# Side-chain recognition between a nanobody and an acetyltransferase

The target was an acetyltransferase from Enterobacteriaceae, or possibly one domain of it: MRVAVINAQPVGFISRIEHYIDMLFVDPEYTRRGVASALLIPLIKSESELTVDASITAKPFFERYGFQTVKQQRVECRGAWFTNFSMRYKPQH

The starting binder was a nanobody of 115 residues: QLQLVESGGGLVQAGGSMRLSCAASLNWGFLYLGWHRQAPGKQRELVAKIILDLPYYADSVKGRFTISRDNTKNTVYLQMNSLKVEDTAVYYCAAVDSYFLQLYWGQGTQVTVSS

Modelled complex:
Amino acid sequence: MRVAVINAQPVGFISRIEHYIDMLFVDPEYTRRGVASALLIPLIKSESELTVDASITAKPFFERYGFQTVKQQRVECRGAWFTNFSMRYKPQH
Amino acid sequence: QLQLVESGGGLVQAGGSMRLSCAASLNWGFLYLGWHRQAPGKQRELVAKIILDLPYYADSVKGRFTISRDNTKNTVYLQMNSLKVEDTAVYYCAAVDSYFLQLYWGQGTQVTVSS
Repeated sequence: MRVAVINAQPVGFISRIEHYIDMLFVDPEYTRRGVASALLIPLIKSESELTVDASITAKPFFERYGFQTVKQQRVECRGAWFTNFSMRYKPQH
Repeated sequence: QLQLVESGGGLVQAGGSMRLSCAASLNWGFLYLGWHRQAPGKQRELVAKIILDLPYYADSVKGRFTISRDNTKNTVYLQMNSLKVEDTAVYYCAAVDSYFLQLYWGQGTQVTVSS
């Protein structure tokens, strides 16, 4: 797990399980300040493959960093149904 | 769907203590829990937050206020000690759930600190 900090204030984090990005979170007050990018870019540089299950809102962010949708799926959580996207990053050689 | 309800506000004398509570209507797990406040004529400002288990406090309240959570009750607390007149504001609870990553706000509770 890596934590993003600005002036001693935690502002986001990224966690993974092997090549799967488990969570990417940014403090709502720090959106559009490059926090998510700063958390993701080191993983992209160090890994040969990454996967994530992205919300419809997060999908464009991962696409900008070279993730491609593998499948669209509907998931049930606590009595409601949601669309998410299984996505994969694999650097080209 | 998710509702946040603040309680515990009211009138208190300077130097006193008060505890605010914010109950969540659903147990979704939260990545972010926070307290913000807005005084008359001012912008809303962060008071305290928890990201995962990492608390953070605004400089103006550090050492006087404590944020905490009780996951068994889906509740976040703000313990406010050594209250000052400048702490007078409407206090808002905020949360981001772990699944939708949506920001939710409570309706606010008034805290008034009299000298």

The site lay mostly on the target's strands, where Val11, Phe13, Met23 and Phe25 formed a hydrophobic patch. It also included the polar Gln9 and Asp27, and a stretch bearing Cys77, Arg78 and Phe82.

All structures and binding effects were evaluated by computation, and none was measured. Residues are numbered sequentially along each chain, not by an antibody convention. Every replacement was made in the nanobody, and each mutant was compared with the baseline, the best design up to that point.

## 1. Lys49→Gly

Grafting Lys49→Gly onto the starting design greatly loosened its predicted grip on the target. This CDR2 lysine had formed a salt bridge with target Asp27 and hydrogen bonds to Gln9 and the backbone of Pro10. Glycine could supply none of these, which probably explains why the mutant could not be placed reliably.

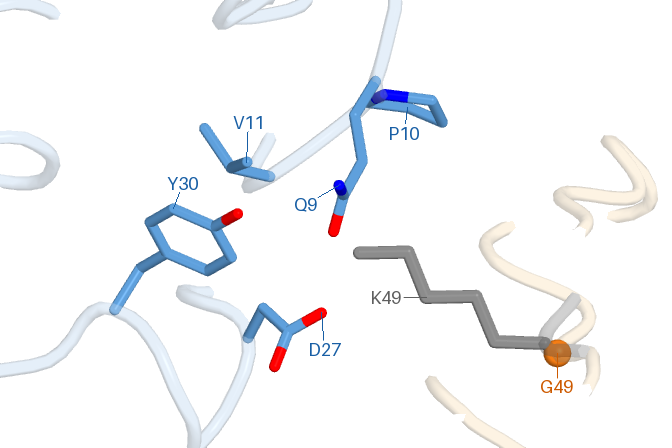
Lys49→Gly laid onto the earlier pose, with the old residue gray, the new one orange, and target Gln9, Pro10 and Asp27 blue. The close-ups each come from a single predicted structure, whose polar contacts are dashed; a bond that most other predictions lack is treated as absent in the text.

## 2. Leu52→Tyr and Phe100→Gln

As for Leu52→Tyr with Phe100→Gln, the nanobody ended up binding better in the model, and this mutant became the baseline. In CDR2, Tyr52 retained the leucine's contacts with target Met1 and Phe13, while in CDR3, Gln100 stayed against target Phe82. Binder Ile51 additionally reached target Asp27. Such similar contacts did little to explain the gain, and neither replacement could be credited alone.

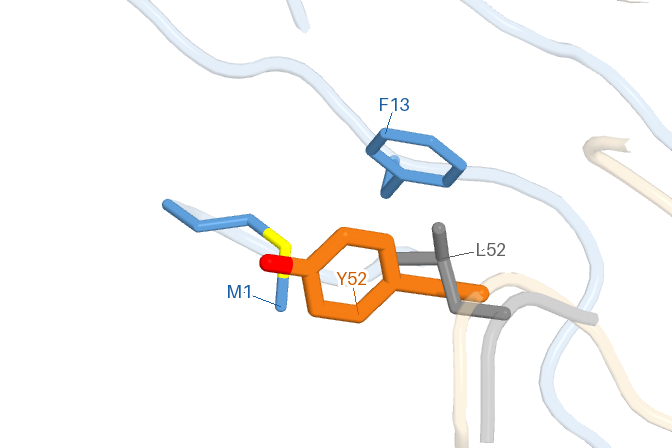
Leu52→Tyr beside target Met1 and Phe13.

## 3. Ile51→Phe

Mutant Ile51→Phe was predicted to behave as a severely compromised binder. The CDR2 isoleucine had nestled among target Val11, Phe13, Phe25 and Asp27. Phenylalanine kept the position hydrophobic yet gave no convincing complex, suggesting that the space was too tight for a rigid ring.

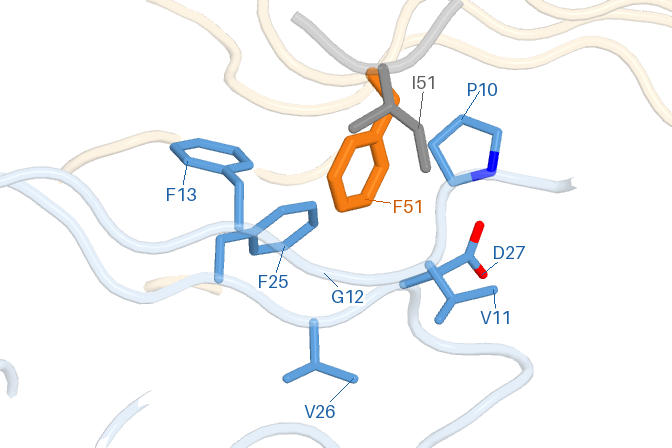
Ile51→Phe among target Val11, Phe13, Phe25 and Asp27.

## 4. Tyr99→Gln

As a result of Tyr99→Gln, little computed affinity was gained or lost, and the baseline stood. The CDR3 tyrosine had rested on target Cys77, and glutamine touched both Cys77 and Phe82, while binder Trp28 lost contact with target Arg78. An aromatic ring thus appeared dispensable at position 99.

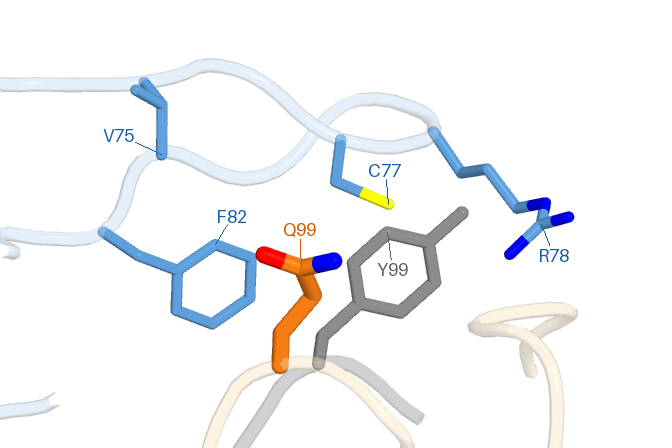
Tyr99→Gln near target Cys77, Arg78 and Phe82.

## 5. Asn27→Gly and Tyr56→Arg

Together, Asn27→Gly and Tyr56→Arg made the nanobody bind far worse in the model. Asn27 in CDR1 had shared a backbone hydrogen bond with target Arg78, and Tyr56 in CDR2 had covered target Gln9 and Pro10. No dependable binding arrangement emerged. A more flexible CDR1, the exchange of a packing ring for a charge, or both could have been responsible.

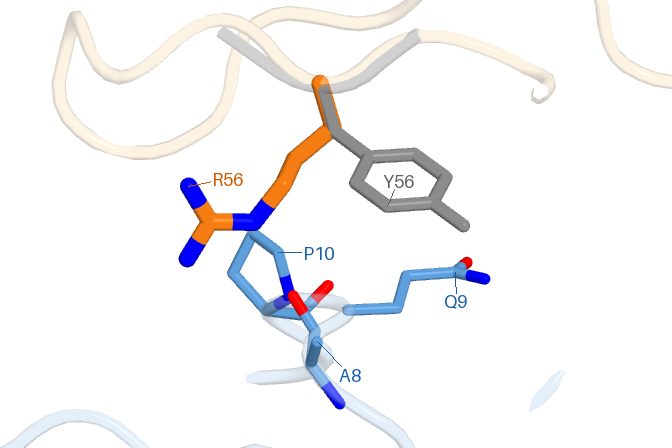
Tyr56→Arg laid onto the earlier pose, with target Ala8, Gln9 and Pro10.

## 6. Lys49→Ser and Tyr99→Glu

Lys49→Ser with Tyr99→Glu gave what was expected to be a much worse binder, whose position on the target was uncertain. Serine can form hydrogen bonds, but it lacks the reach and charge with which lysine had engaged target Gln9, Pro10 and Asp27. That loss echoed the first mutant, although an acid replacing the tyrosine beside target Cys77 may also have contributed.

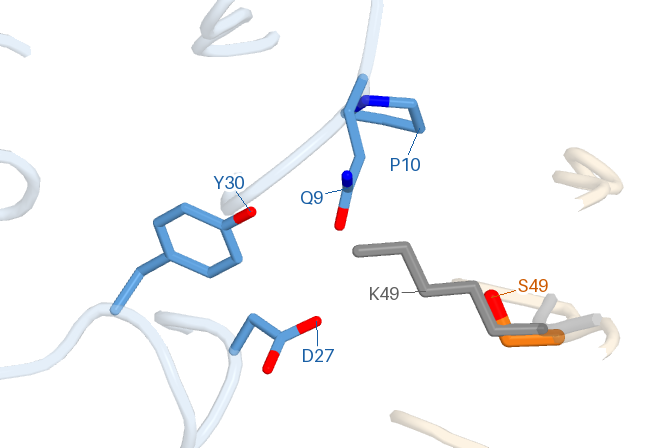
Lys49→Ser laid onto the earlier pose, with target Gln9, Pro10 and Asp27.

## 7. Leu31→Arg

Introducing Leu31→Arg into the baseline loosened its modelled grip. The CDR1 leucine had lain against target Met23 and Phe25, and arginine kept both and added Phe13. The wider contact presumably failed to repay the cost of bringing a charged group out of water and onto a hydrophobic surface.

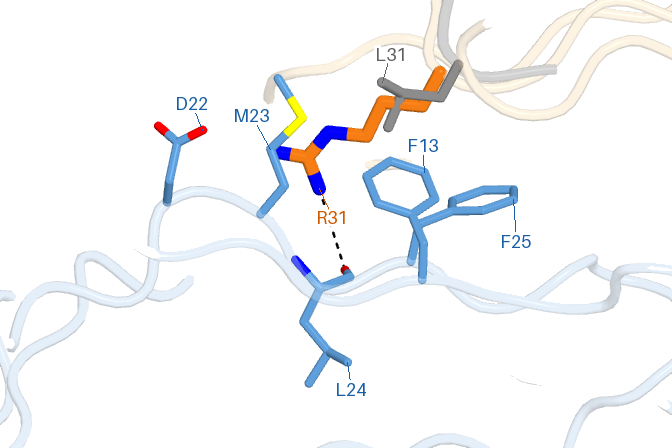
Leu31→Arg beside target Phe13, Met23 and Phe25.

## 8. Val96→Trp

With Val96→Trp, the nanobody ended up with weaker predicted binding. At this CDR3 position, tryptophan met the same target residues as valine, Phe25 and Pro28, but binder Gln100 parted from target Phe82. The extra bulk found no new partner and may have displaced the rest of the loop.

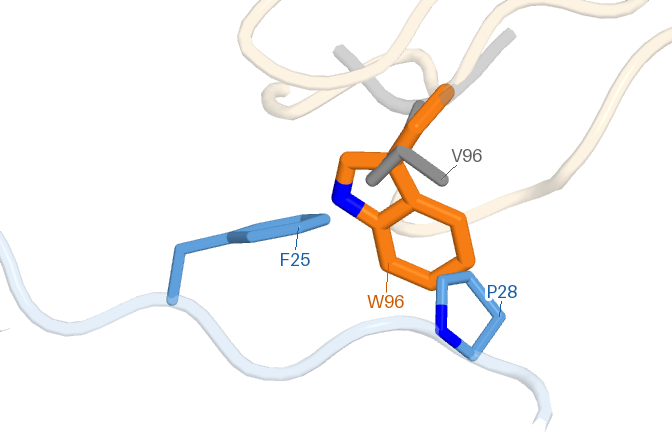
Val96→Trp against target Phe25 and Pro28.

## 9. Trp28→Met and Tyr32→Asp

The mutant carrying Trp28→Met and Tyr32→Asp behaved in the model as a far poorer binder, with no well-defined placement. CDR1 gave up the aromatic contacts of Trp28 with target Arg78 and of Tyr32 with target Phe25. A carboxylate would plausibly be ill suited beside Phe25 and the target's acidic Asp27, but the two replacements were not tested separately.

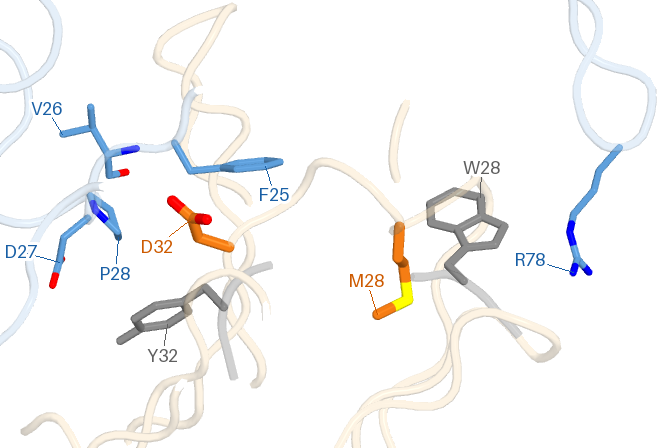
Trp28→Met and Tyr32→Asp with target Phe25, Asp27, Pro28 and Arg78.

## 10. Tyr99→Leu and Gln100→Gly

As a result of Tyr99→Leu and Gln100→Gly, much of the predicted affinity was lost. These CDR3 neighbours had touched target Cys77 and Phe82 respectively, and the mutant yielded no trustworthy complex. Glycine removed a side chain and may have slackened the loop, though the leucine's share of the effect remained unknown.

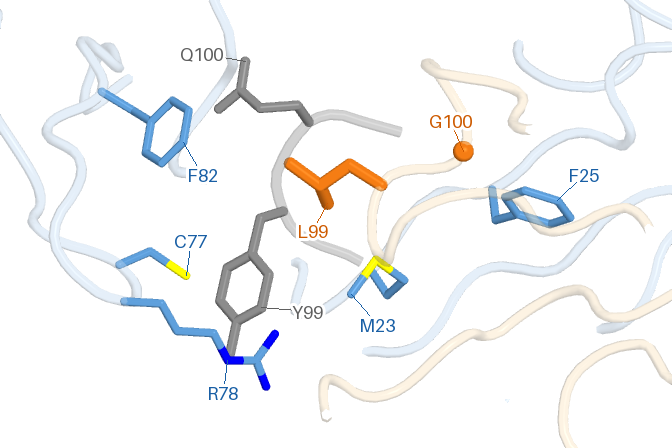
Tyr99→Leu and Gln100→Gly laid onto the earlier pose, with target Cys77, Arg78 and Phe82.

## 11. Gly29→Asp and Leu54→Met

Gly29→Asp and Leu54→Met together made the nanobody bind better in the model, and both entered the baseline. Where the CDR1 glycine had only grazed target Arg78, aspartate formed a salt bridge, and binder Asn27 gained a further hydrogen bond to that arginine. In CDR2, Met54 preserved the leucine's contact with target Val3. Binder Trp28 and Ile51 drew away from target Arg78 and Asp27 respectively. Charge pairing offered a plausible explanation for the gain, but no mutant isolated it.

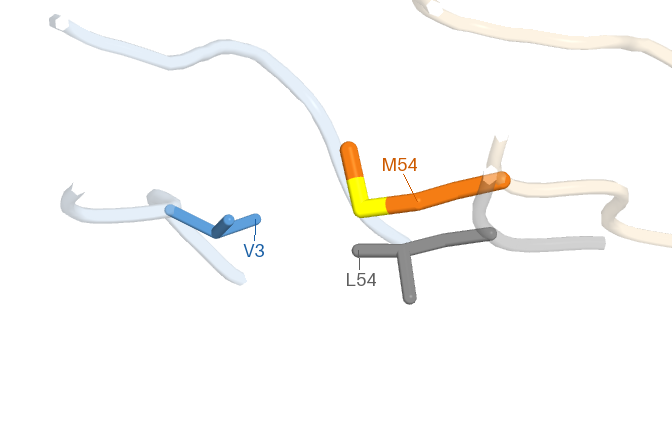
Leu54→Met beside target Val3.

## 12. Ile51→Trp

Ile51→Trp was predicted to give a far worse binder. Isoleucine had fitted against target Val11, Phe13 and Phe25, whereas the tryptophan mutant found no credible seat. Taken with the phenylalanine result, this pointed to a limit on size or shape at position 51.

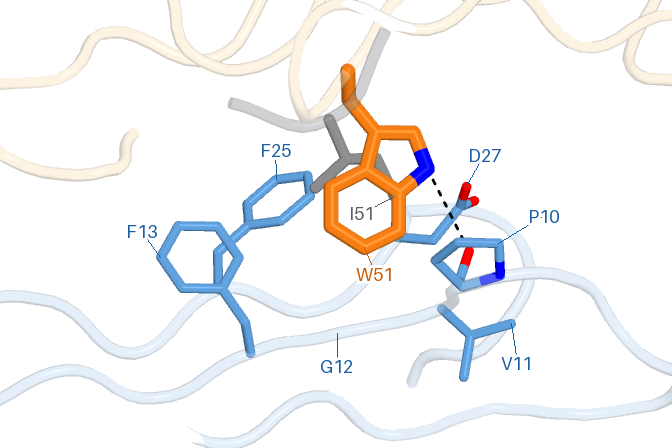
Ile51→Trp among target Val11, Phe13 and Phe25.

## 13. Asn27→Gln and Leu101→Val

Grafting Asn27→Gln and Leu101→Val onto the baseline weakened its computed hold. Gln27 kept the backbone hydrogen bond with target Arg78 but lost the additional one, and the salt bridge from binder Asp29 disappeared. In CDR3, Leu101 had brushed target Leu24 and Phe25, while valine made no lasting contact. The longer amide may have upset the geometry around Arg78, although the valine could not be excluded as a cause.

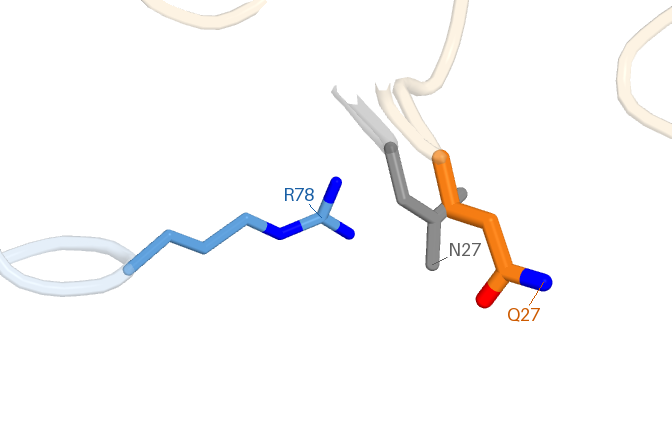
Asn27→Gln beside target Arg78.

## 14. Trp28→Val and Tyr99→Ser

As for Trp28→Val with Tyr99→Ser, predicted binding ended up worse. Both aromatic residues had leaned on target Phe82, and Tyr99 also on target Cys77. Val28 touched target Arg78 instead, and Ser99 scarcely reached Phe82. The smaller pair apparently left this nonpolar surface poorly covered.

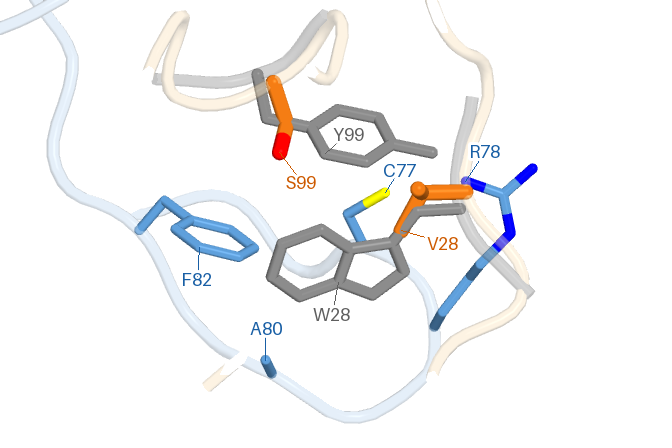
Trp28→Val and Tyr99→Ser with target Cys77, Arg78, Ala80 and Phe82.

## 15. Leu31→Val

Mutant Leu31→Val behaved as a greatly improved binder in the model and became the baseline. Valine kept the contact with target Phe25 and exchanged Met23 for Phe13, while binder Trp28 gained target Ala80. Arginine had also reached Phe13, so that contact alone was an insufficient explanation. More probably, a compact, uncharged side chain let CDR1 settle better on the hydrophobic patch.

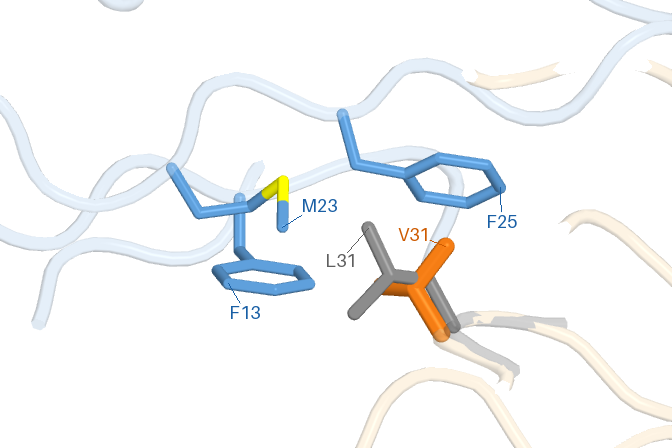
Leu31→Val beside target Phe13, Met23 and Phe25.

## 16. Tyr99→Val

As a result of Tyr99→Val, predicted affinity fell, and the tyrosine was retained. Valine held target Cys77 but no longer reached Phe82. Binder Trp28 shifted from target Ala80 and Phe82 to Arg78, and binder Asn27 lost its backbone hydrogen bond with that arginine. Since glutamine had been tolerated on an earlier baseline, reach seemed to matter more here than aromaticity.

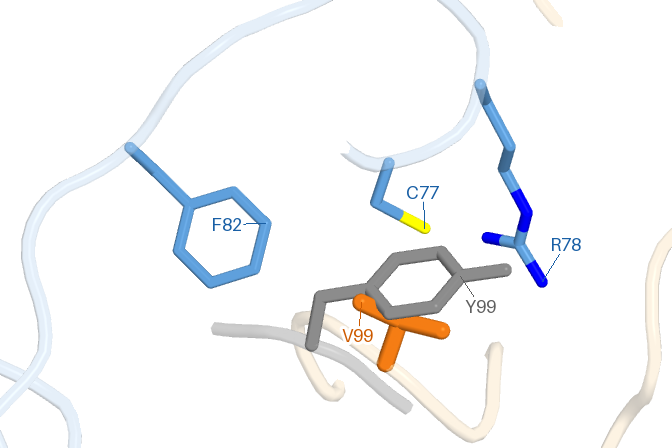
Tyr99→Val near target Cys77, Arg78 and Phe82.

## The preferences of the target

Mutant 15 was the best design overall and was predicted to bind far better than the start. It carried Gly29→Asp, Leu31→Val, Leu52→Tyr, Leu54→Met and Phe100→Gln.

Its sequence was: QLQLVESGGGLVQAGGSMRLSCAASLNWDFVYLGWHRQAPGKQRELVAKIIYDMPYYADSVKGRFTISRDNTKNTVYLQMNSLKVEDTAVYYCAAVDSYQLQLYWGQGTQVTVSS

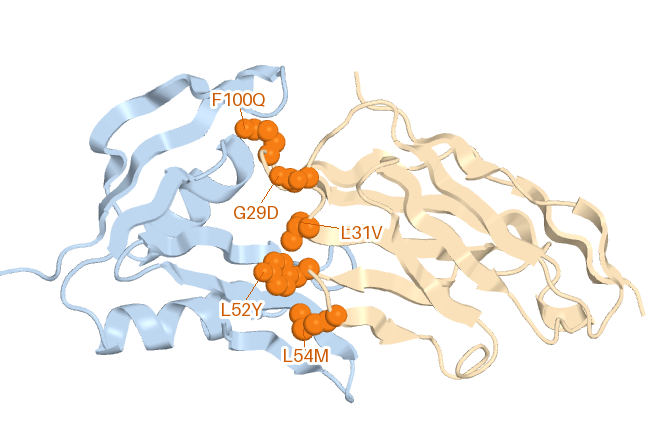
The final complex, with the target pale blue, the binder pale orange, and side chains that differ from the start as orange spheres.

On the target's hydrophobic strands, the predictions favored compact aliphatic side chains: binder Val31 and Ile51 against target Phe13 and Phe25, and binder Val96 against target Phe25 and Pro28. Beside them they favored a long cation, binder Lys49, to engage target Gln9, Pro10 and Asp27. The binder's Tyr32, Tyr52, Met54, Tyr56 and Leu103 extended the packing, though none was varied alone.

Around target Arg78, the favored binder residues were the short, polar Asn27 and Asp29. That evidence came from paired replacements, and the Asp29 salt bridge was not among the final contacts. Target Phe82 was covered by binder Trp28, Tyr99 and Gln100, the last also hydrogen-bonding to the backbone of target Thr83.

The predictions argued against aromatic bulk at binder positions 51 and 96, a positive charge at 31, removal of the lysine at 49, and a short side chain at 99. Overall, they favored a close, nonpolar fit at the centre, with long side chains and complementary charges at the edges.